# Designing an antibody against a bacterial TUDOR domain protein

The target is a bacterial hypervirulence associated protein TUDOR domain-containing protein, possibly represented here by one domain. Its site spans strands and loops, mixing acidic residues with lysines and a few nonpolar side chains.

Target sequence: MAKTFSKGDDVKWNWGNGQAEATVKEVHTERVERQIDGKTKTRNGSEDNPAYVLEQSDGQTVLKLHSELMPDD

Starting antibody Fv: VH: QVQLVQSGAEVKKPGSSVKVSCKASGYTFTDHAISWVRQAPGQGLEWIGGIVPYYDYANYNAKFQGRVTITVDKSTTTAYMELSSLRSEDTAVYFCARRLRDTGRRAMDVWGQGTTVTVSS VL: DIQMTQSPSSLSASVGDRVTITCKASQSVYKYVAWYQQKPGKAPKFLIYAASTRASGVPDRFSGSGSGTDFTLTISSLQPEDFATYFCQQTDKSPSTFGQGTKLEIK

In silico complex, binder last:
């Protein structure tokens, strides 16, 4: 199994014609829910596919599963 | 004591390749990315690429894509950078550096001593 | 790529002086700037990250500030061992990029 990301790790994912980047703030092996831009966003984490609360450089929160992410740098 | 120790100086002809090693000690090798940075004589610093050893996952500056390969050997806690099709403008000191594991993102907290690569006819 | 422009390129100062070096990014890098000290023939030494956080073991006379595009490194009371070249680095986006350096010499 791939090693899960930890708080402080940088990660990236494909977005449009490029890539988006963020830093891991929280790791959850269960359902996680956050209010983002006035809407409830959820991800259903598990031990094999954790959910991450990420923060972009501008402070924006993003939720992603392990399967949606690549290591950055 | 955290330490990165690099291989010795190299003199190369144009068109050849160079492979520089970077032996890490004093920390858990798979916990930190390793970056490669070069400095031409009298010039500033230029990021070449890096590798995340746990994932064996390398990223490269597009300027070097196609000429550079960065690898690790986890059993010897050593990173390698190989640059091919060398030209005189590749003459530089090549550094490996450990990526900080903190909110500083791509900052580099520990540096190797540097390896001078001279490319001349 | 994000350009990092340092000012000044070189600087002469006396022991005890307050020295300020600036770094300007071509676009916002938020707080993600690091600073390094490099002496001739040596590897860079890590000083500051995240604009203002001192690395372990770095004397209190070194401080950093800034966000967005404008960043400064300040040495509050220059010591003989501080004569070196200083580089900023934006650490926000790949490829990470460095300023061209500021050489600090004794007057």

All structures and outcomes here come from computation, not from laboratory measurement. Numbering runs sequentially along each chain rather than following an antibody scheme. Binder residues are marked VH (heavy chain) or VL (light chain), and unmarked residues belong to the target. Each design is built on and compared with the current lead, initially the starting antibody.

## Design 1

How does VH p.Arg101Leu / VL p.Tyr32Asn fare?

Result: It ranks lower. VH Arg101 in CDR-H3 forms a salt bridge with Asp9, and VL Tyr32 in CDR-L1 rests against Ser57. The mutant has no reliable pose, though leucine's inability to pair with Asp9 may contribute.

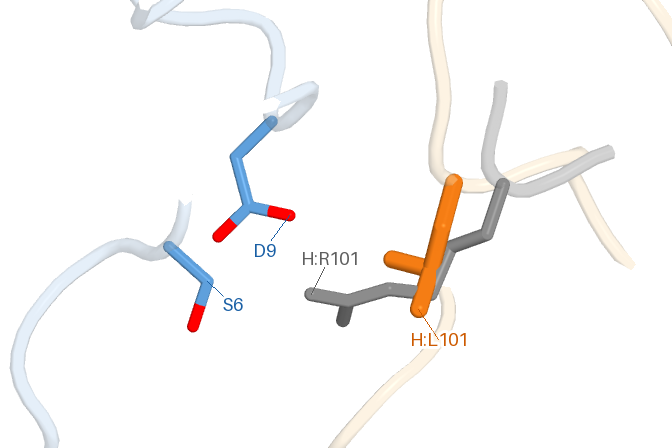
VH p.Arg101Leu near Ser6 and Asp9, with the old side chain gray, the new one orange and target residues blue. Only one of the repeated predictions is pictured each time, with dashes for its possible hydrogen bonds; a bond that most other predictions lack is treated as absent in the text.

## Design 2

What follows from VH p.Tyr57Thr / VL p.Ser94Arg?

Result: The pair underperforms in silico. VH Tyr57 in CDR-H2 hydrogen-bonds to Lys12 and touches Pro71, while VL Ser94 in CDR-L3 only grazes Glu21. Threonine probably lacks the ring's reach, but the mutant's placement is uncertain.

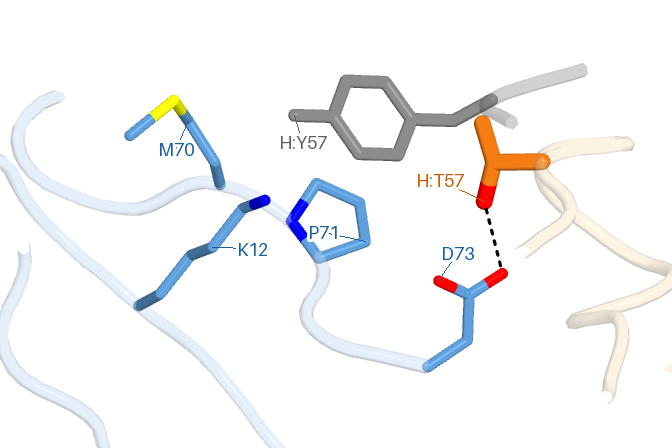
VH p.Tyr57Thr near Lys12, Pro71 and Asp73.

## Design 3

Where does VH p.Tyr54Trp / VH p.Arg105Trp rank?

Result: It ranks lower and cannot be placed confidently. VH Tyr54 in CDR-H2 lies against Lys3. VH Arg105 in CDR-H3 pairs with Asp10 and Glu21 and hydrogen-bonds to Ser57. A bulky, neutral tryptophan plausibly suits those acids poorly.

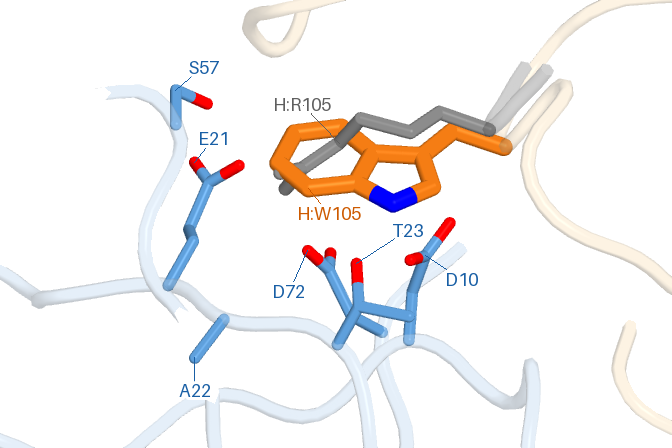
VH p.Arg105Trp, overlaid on the earlier pose, near Asp10, Glu21 and Ser57.

## Design 4

What does VH p.Tyr55Met / VH p.Arg101Ala do?

Result: This design underperforms in silico. VH Tyr55 in CDR-H2 nestles against Lys3, Phe5 and Pro71. The mutations remove both that ring and the charge facing Asp9. Either could matter, and no dependable pose emerges.

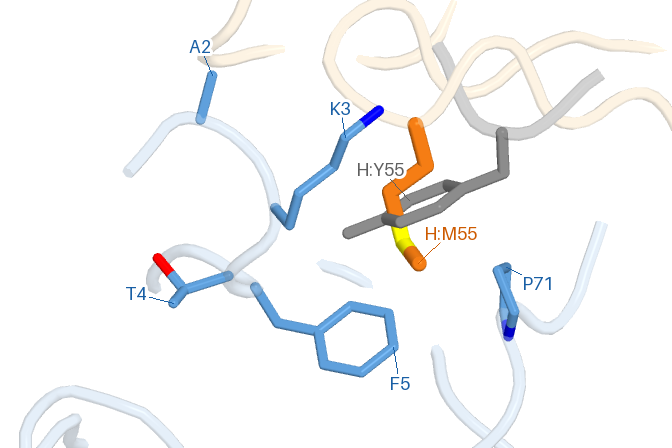
VH p.Tyr55Met near Lys3, Phe5 and Pro71.

## Design 5

How does VH p.Tyr55Met / VH p.Asn59His compare?

Result: The combination ranks lower. The ring again goes, and histidine may disturb the hydrogen bond from VH Asn59 in CDR-H2 to Lys12. The new contacts are too uncertain to interpret.

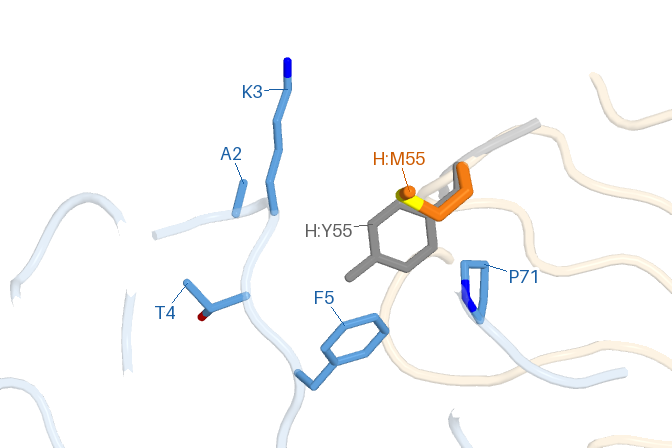
VH p.Tyr55Met beside Lys3, Thr4, Phe5 and Pro71.

## Design 6

What happens with VH p.Tyr55Leu / VH p.Arg99Asp?

Result: It underperforms in silico, leaving the starting antibody as the current lead. VH Arg99 in CDR-H3 pairs with Asp10 and Asp73, which would likely repel an aspartate. Leucine also offers Phe5 no flat face. Without a trustworthy pose, both explanations remain tentative.

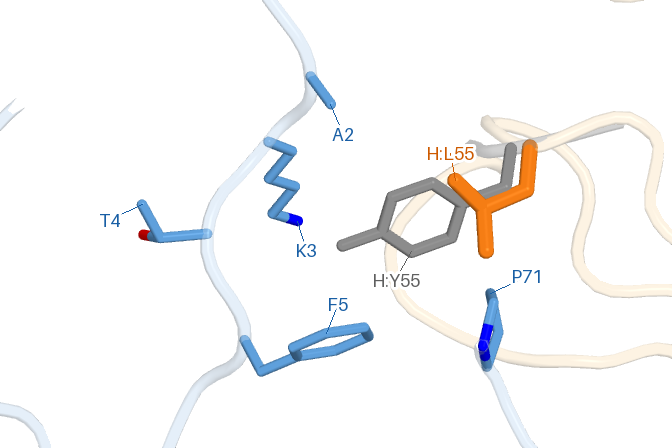
VH p.Tyr55Leu, overlaid on the earlier pose, near Phe5 and Pro71.

## Design 7

How does VH p.Tyr54Lys / VL p.Tyr32Leu fare?

Result: It ranks far higher and becomes the current lead. VH Lys54 keeps the contact with Lys3, adding a salt bridge to Asp9 and hydrogen bonds to Lys3, Ser6 and the Thr4 backbone. VL Leu32 touches Ser57 as tyrosine did, and VH Asp102 gains a salt bridge to Lys25. The lysine's polar network plausibly helps, although neither mutation is tested alone.

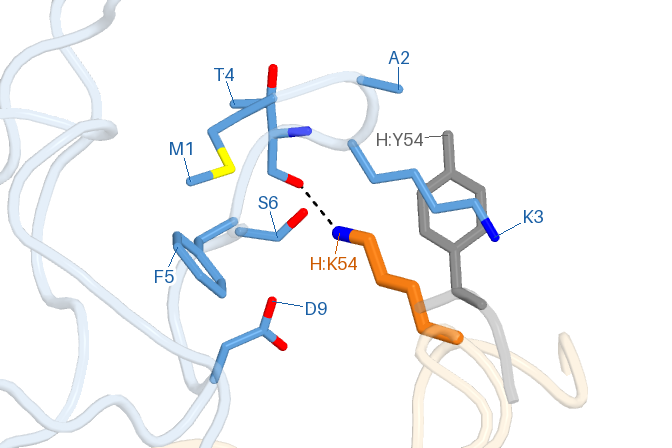
VH p.Tyr54Lys near Lys3, Thr4, Ser6 and Asp9.

## Design 8

What follows from VH p.Tyr55Ala / VL p.Asp92Gly?

Result: The design ranks far lower, with its pose unresolved. Alanine probably cannot fill the space VH Tyr55 occupies against Phe5 and Pro71. Glycine removes the CDR-L3 side chain that hydrogen-bonds to Ser57.

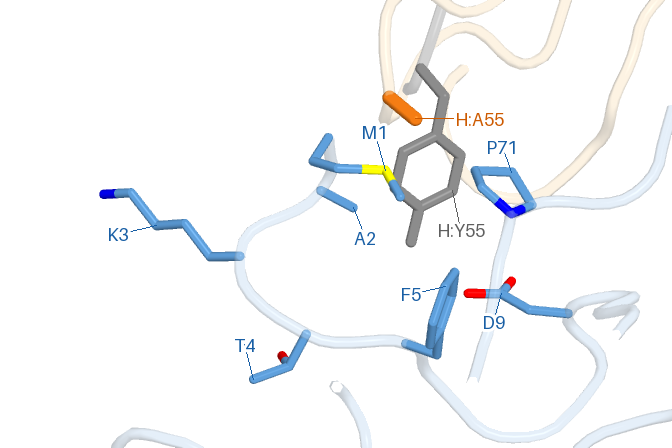
VH p.Tyr55Ala near Lys3, Phe5 and Pro71.

## Design 9

Where does VH p.Arg101Gln / VH p.Arg106Gly rank?

Result: It ranks much lower. In the current lead's CDR-H3, VH Arg101 engages Asp9 and the Lys7 backbone, while VH Arg106 pairs with Glu21. The mutant lacks a credible pose, perhaps because the loop loses positive charge opposite an acidic surface.

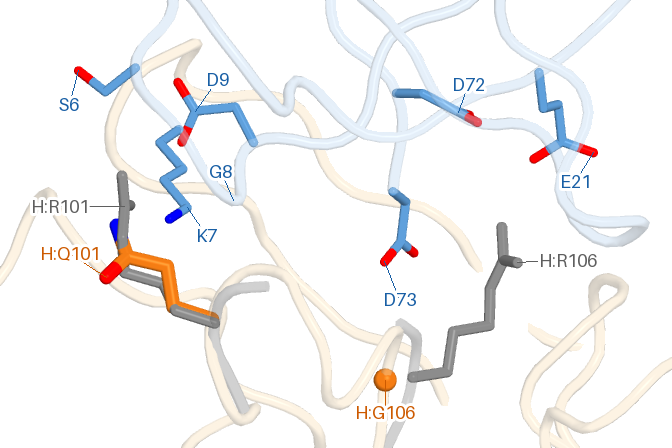
VH p.Arg101Gln / VH p.Arg106Gly, overlaid on the earlier pose, near Lys7, Asp9 and Glu21.

## Design 10

What does VH p.Asn59His / VL p.Tyr30Asn do?

Result: It underperforms in silico. VH His59 touches Asp73 just as asparagine does. In CDR-L1, VL Asn30 gains a hydrogen bond to Ser57 but gives up tyrosine's contact with Asp58. VH Tyr57 also loses Asp73, and VH Arg105 its bond to Ser57, so the losses may outweigh the gain.

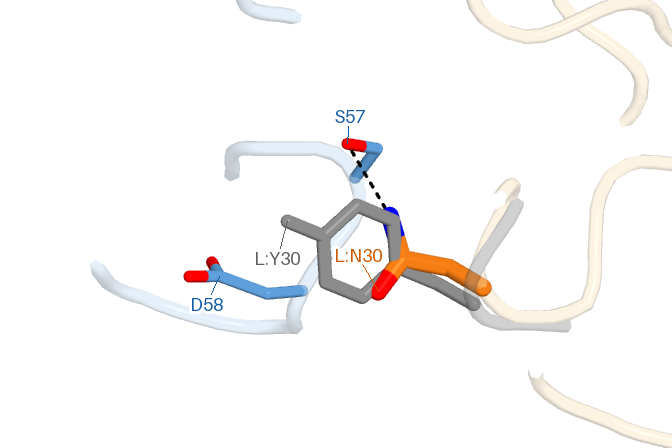
VL p.Tyr30Asn near Ser57 and Asp58.

## Design 11

How does VH p.Asn59Gly / VH p.Arg106Leu compare?

Result: The pair underperforms heavily in silico. Glycine has no side chain to rest on Asp73, and leucine cannot form a salt bridge with Glu21. No reliable pose shows which loss matters more.

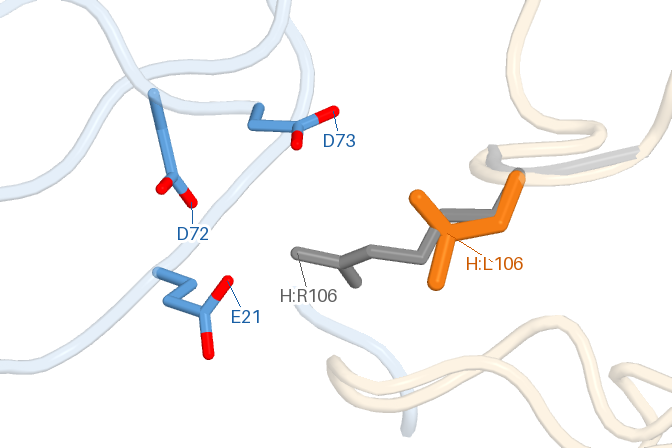
VH p.Arg106Leu, overlaid on the earlier pose, near Glu21, Asp72 and Asp73.

## Design 12

What happens with VH p.Asp102Tyr / VL p.Ser94Arg?

Result: It outperforms the current lead in silico, and both mutations carry forward. In CDR-H3, VH Tyr102 trades the Lys25 salt bridge for packing against Lys7 and Gly8. Where serine had no steady contact, VL Arg94 reaches Asp72 and the Asp73 backbone, despite the like charge of nearby Lys12. The same arginine appears in Design 2, so its value may depend on the accompanying mutations.

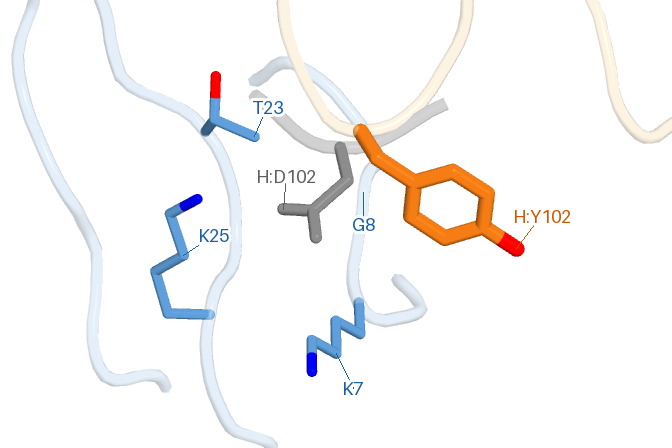
VH p.Asp102Tyr near Lys7, Gly8 and Lys25.

## Design 13

How does VH p.Gly50Ala / VL p.Tyr30Gln fare?

Result: It ranks far lower. VH position 50 in CDR-H2 only brushes Asp73 either way. VL Gln30 replaces packing against Ser57 and Asp58 with a hydrogen bond to Ser57. Contacts around Asp73 rearrange, costing VH Arg99 its salt bridge. Lost packing and this shift may both contribute.

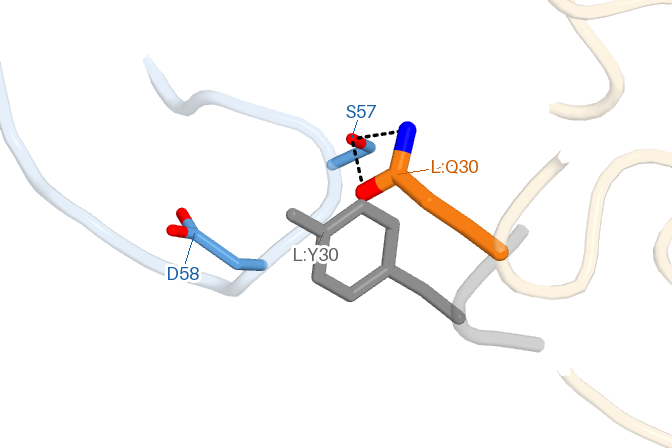
VL p.Tyr30Gln near Ser57 and Asp58.

## Design 14

What follows from VH p.Lys54Asn / VH p.Tyr102Phe?

Result: This design underperforms in silico. VH Phe102 preserves packing against Lys7 and Gly8. VH Asn54 bonds to Lys3 through its own backbone but loses Asp9 and Thr4. The contacts point toward the missing lysine, though the lost hydroxyl cannot be excluded.

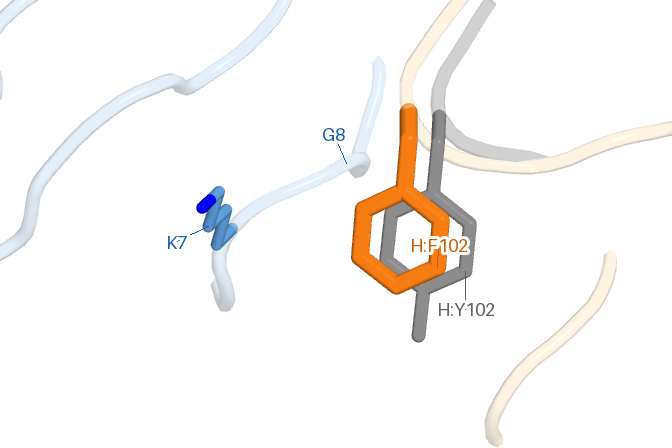
VH p.Tyr102Phe near Lys7 and Gly8.

## Design 15

Where does VH p.Tyr57Thr / VL p.Tyr30Asn rank?

Result: It ranks much lower. VH Thr57 merely skims Pro71, giving up tyrosine's hydrogen bond to Lys12 and packing against Asp72 and Asp73. VL Asn30 still touches Ser57 and Asp58 and bonds to Ser57, while VH Arg105 loses its bond there. As in Design 2, threonine seems too short, but its effect is not isolated.

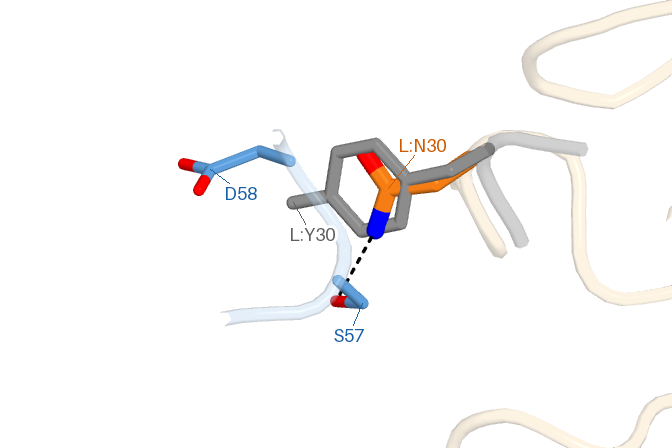
VL p.Tyr30Asn beside Ser57 and Asp58.

## Design 16

What does VH p.Tyr55Phe / VH p.Arg99Lys do?

Result: Ranking higher, it becomes the current lead. VH Phe55 keeps Phe5 and Pro71 and adds Lys3. VH Lys99 moves the salt bridge from Asp73 to Asp10 while still touching Asp73. VH Asn59 gains hydrogen bonds to Lys12 and Asp73, and VH Tyr57 shifts its packing to Lys12. Unlike earlier mutations at these positions, these preserve ring and charge, which may explain the difference.

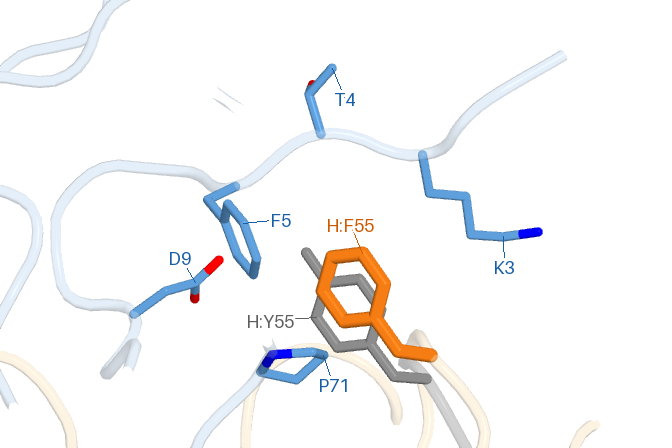
VH p.Tyr55Phe near Lys3, Phe5 and Pro71.

## Design 17

How does VH p.Arg101Lys / VL p.Arg94Asp compare?

Result: It underperforms in silico by a wide margin. VH Lys101 bonds to the Gly8 backbone but loses Asp9 and Lys7. VL Asp94 pairs with Lys12, yet forfeits salt bridges to Asp72 and Asp73 and puts negative charge beside the latter. Lys12 also loses its bonds to VH Tyr57 and VH Asn59. The new pairing apparently cannot repay these losses.

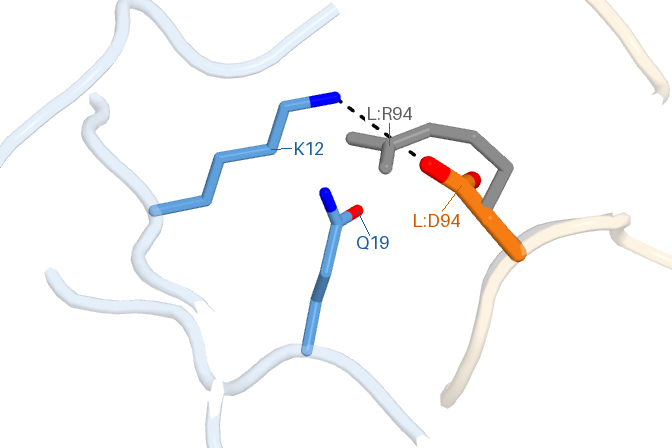
VL p.Arg94Asp near Lys12 and Gln19, with the old binder overlaid on the new pose.

## What this target wants

Design 16 is the best overall, ranking far higher than the start, with a confidently predicted interface. It carries VH p.Tyr54Lys / VH p.Tyr55Phe / VH p.Arg99Lys / VH p.Asp102Tyr / VL p.Tyr32Leu / VL p.Ser94Arg.

Final sequence: VH: QVQLVQSGAEVKKPGSSVKVSCKASGYTFTDHAISWVRQAPGQGLEWIGGIVPKFDYANYNAKFQGRVTITVDKSTTTAYMELSSLRSEDTAVYFCARKLRYTGRRAMDVWGQGTTVTVSS VL: DIQMTQSPSSLSASVGDRVTITCKASQSVYKLVAWYQQKPGKAPKFLIYAASTRASGVPDRFSGSGSGTDFTLTISSLQPEDFATYFCQQTDKRPSTFGQGTKLEIK

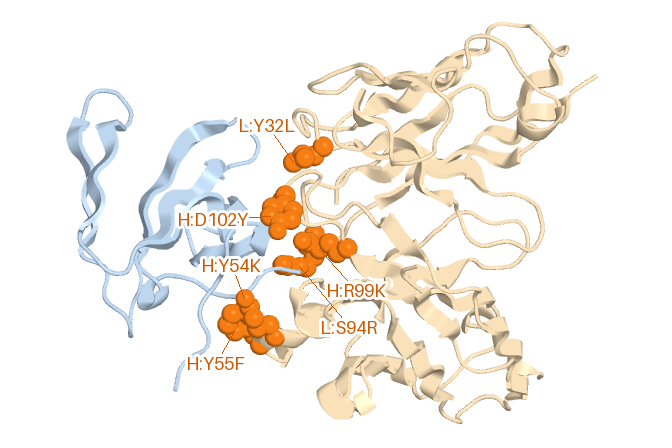
The final complex, with the target pale blue, the binder pale orange and side chains that differ from the start as orange spheres.

The predictions favor long, positive side chains facing the target's acids: VH Lys54 and VH Arg101 at Asp9, VH Lys99 and VH Arg105 at Asp10, VH Arg106 at Glu21 and Asp72, and VL Arg94 at Asp72 and Asp73.

They also favor aromatic packing: VH Phe55 against Phe5 and Pro71, VH Tyr57 against Lys12 and Pro71, VH Tyr102 over Lys7 and Gly8, and VL Tyr30 over Ser57 and Asp58.

Because the mutations come in pairs, individual preferences remain inferences. The predictions nonetheless argue against removing CDR-H3's positive charges, placing acids near Asp73, or replacing the rings at VH 55, VH 57 and VL 30 with nonaromatic side chains.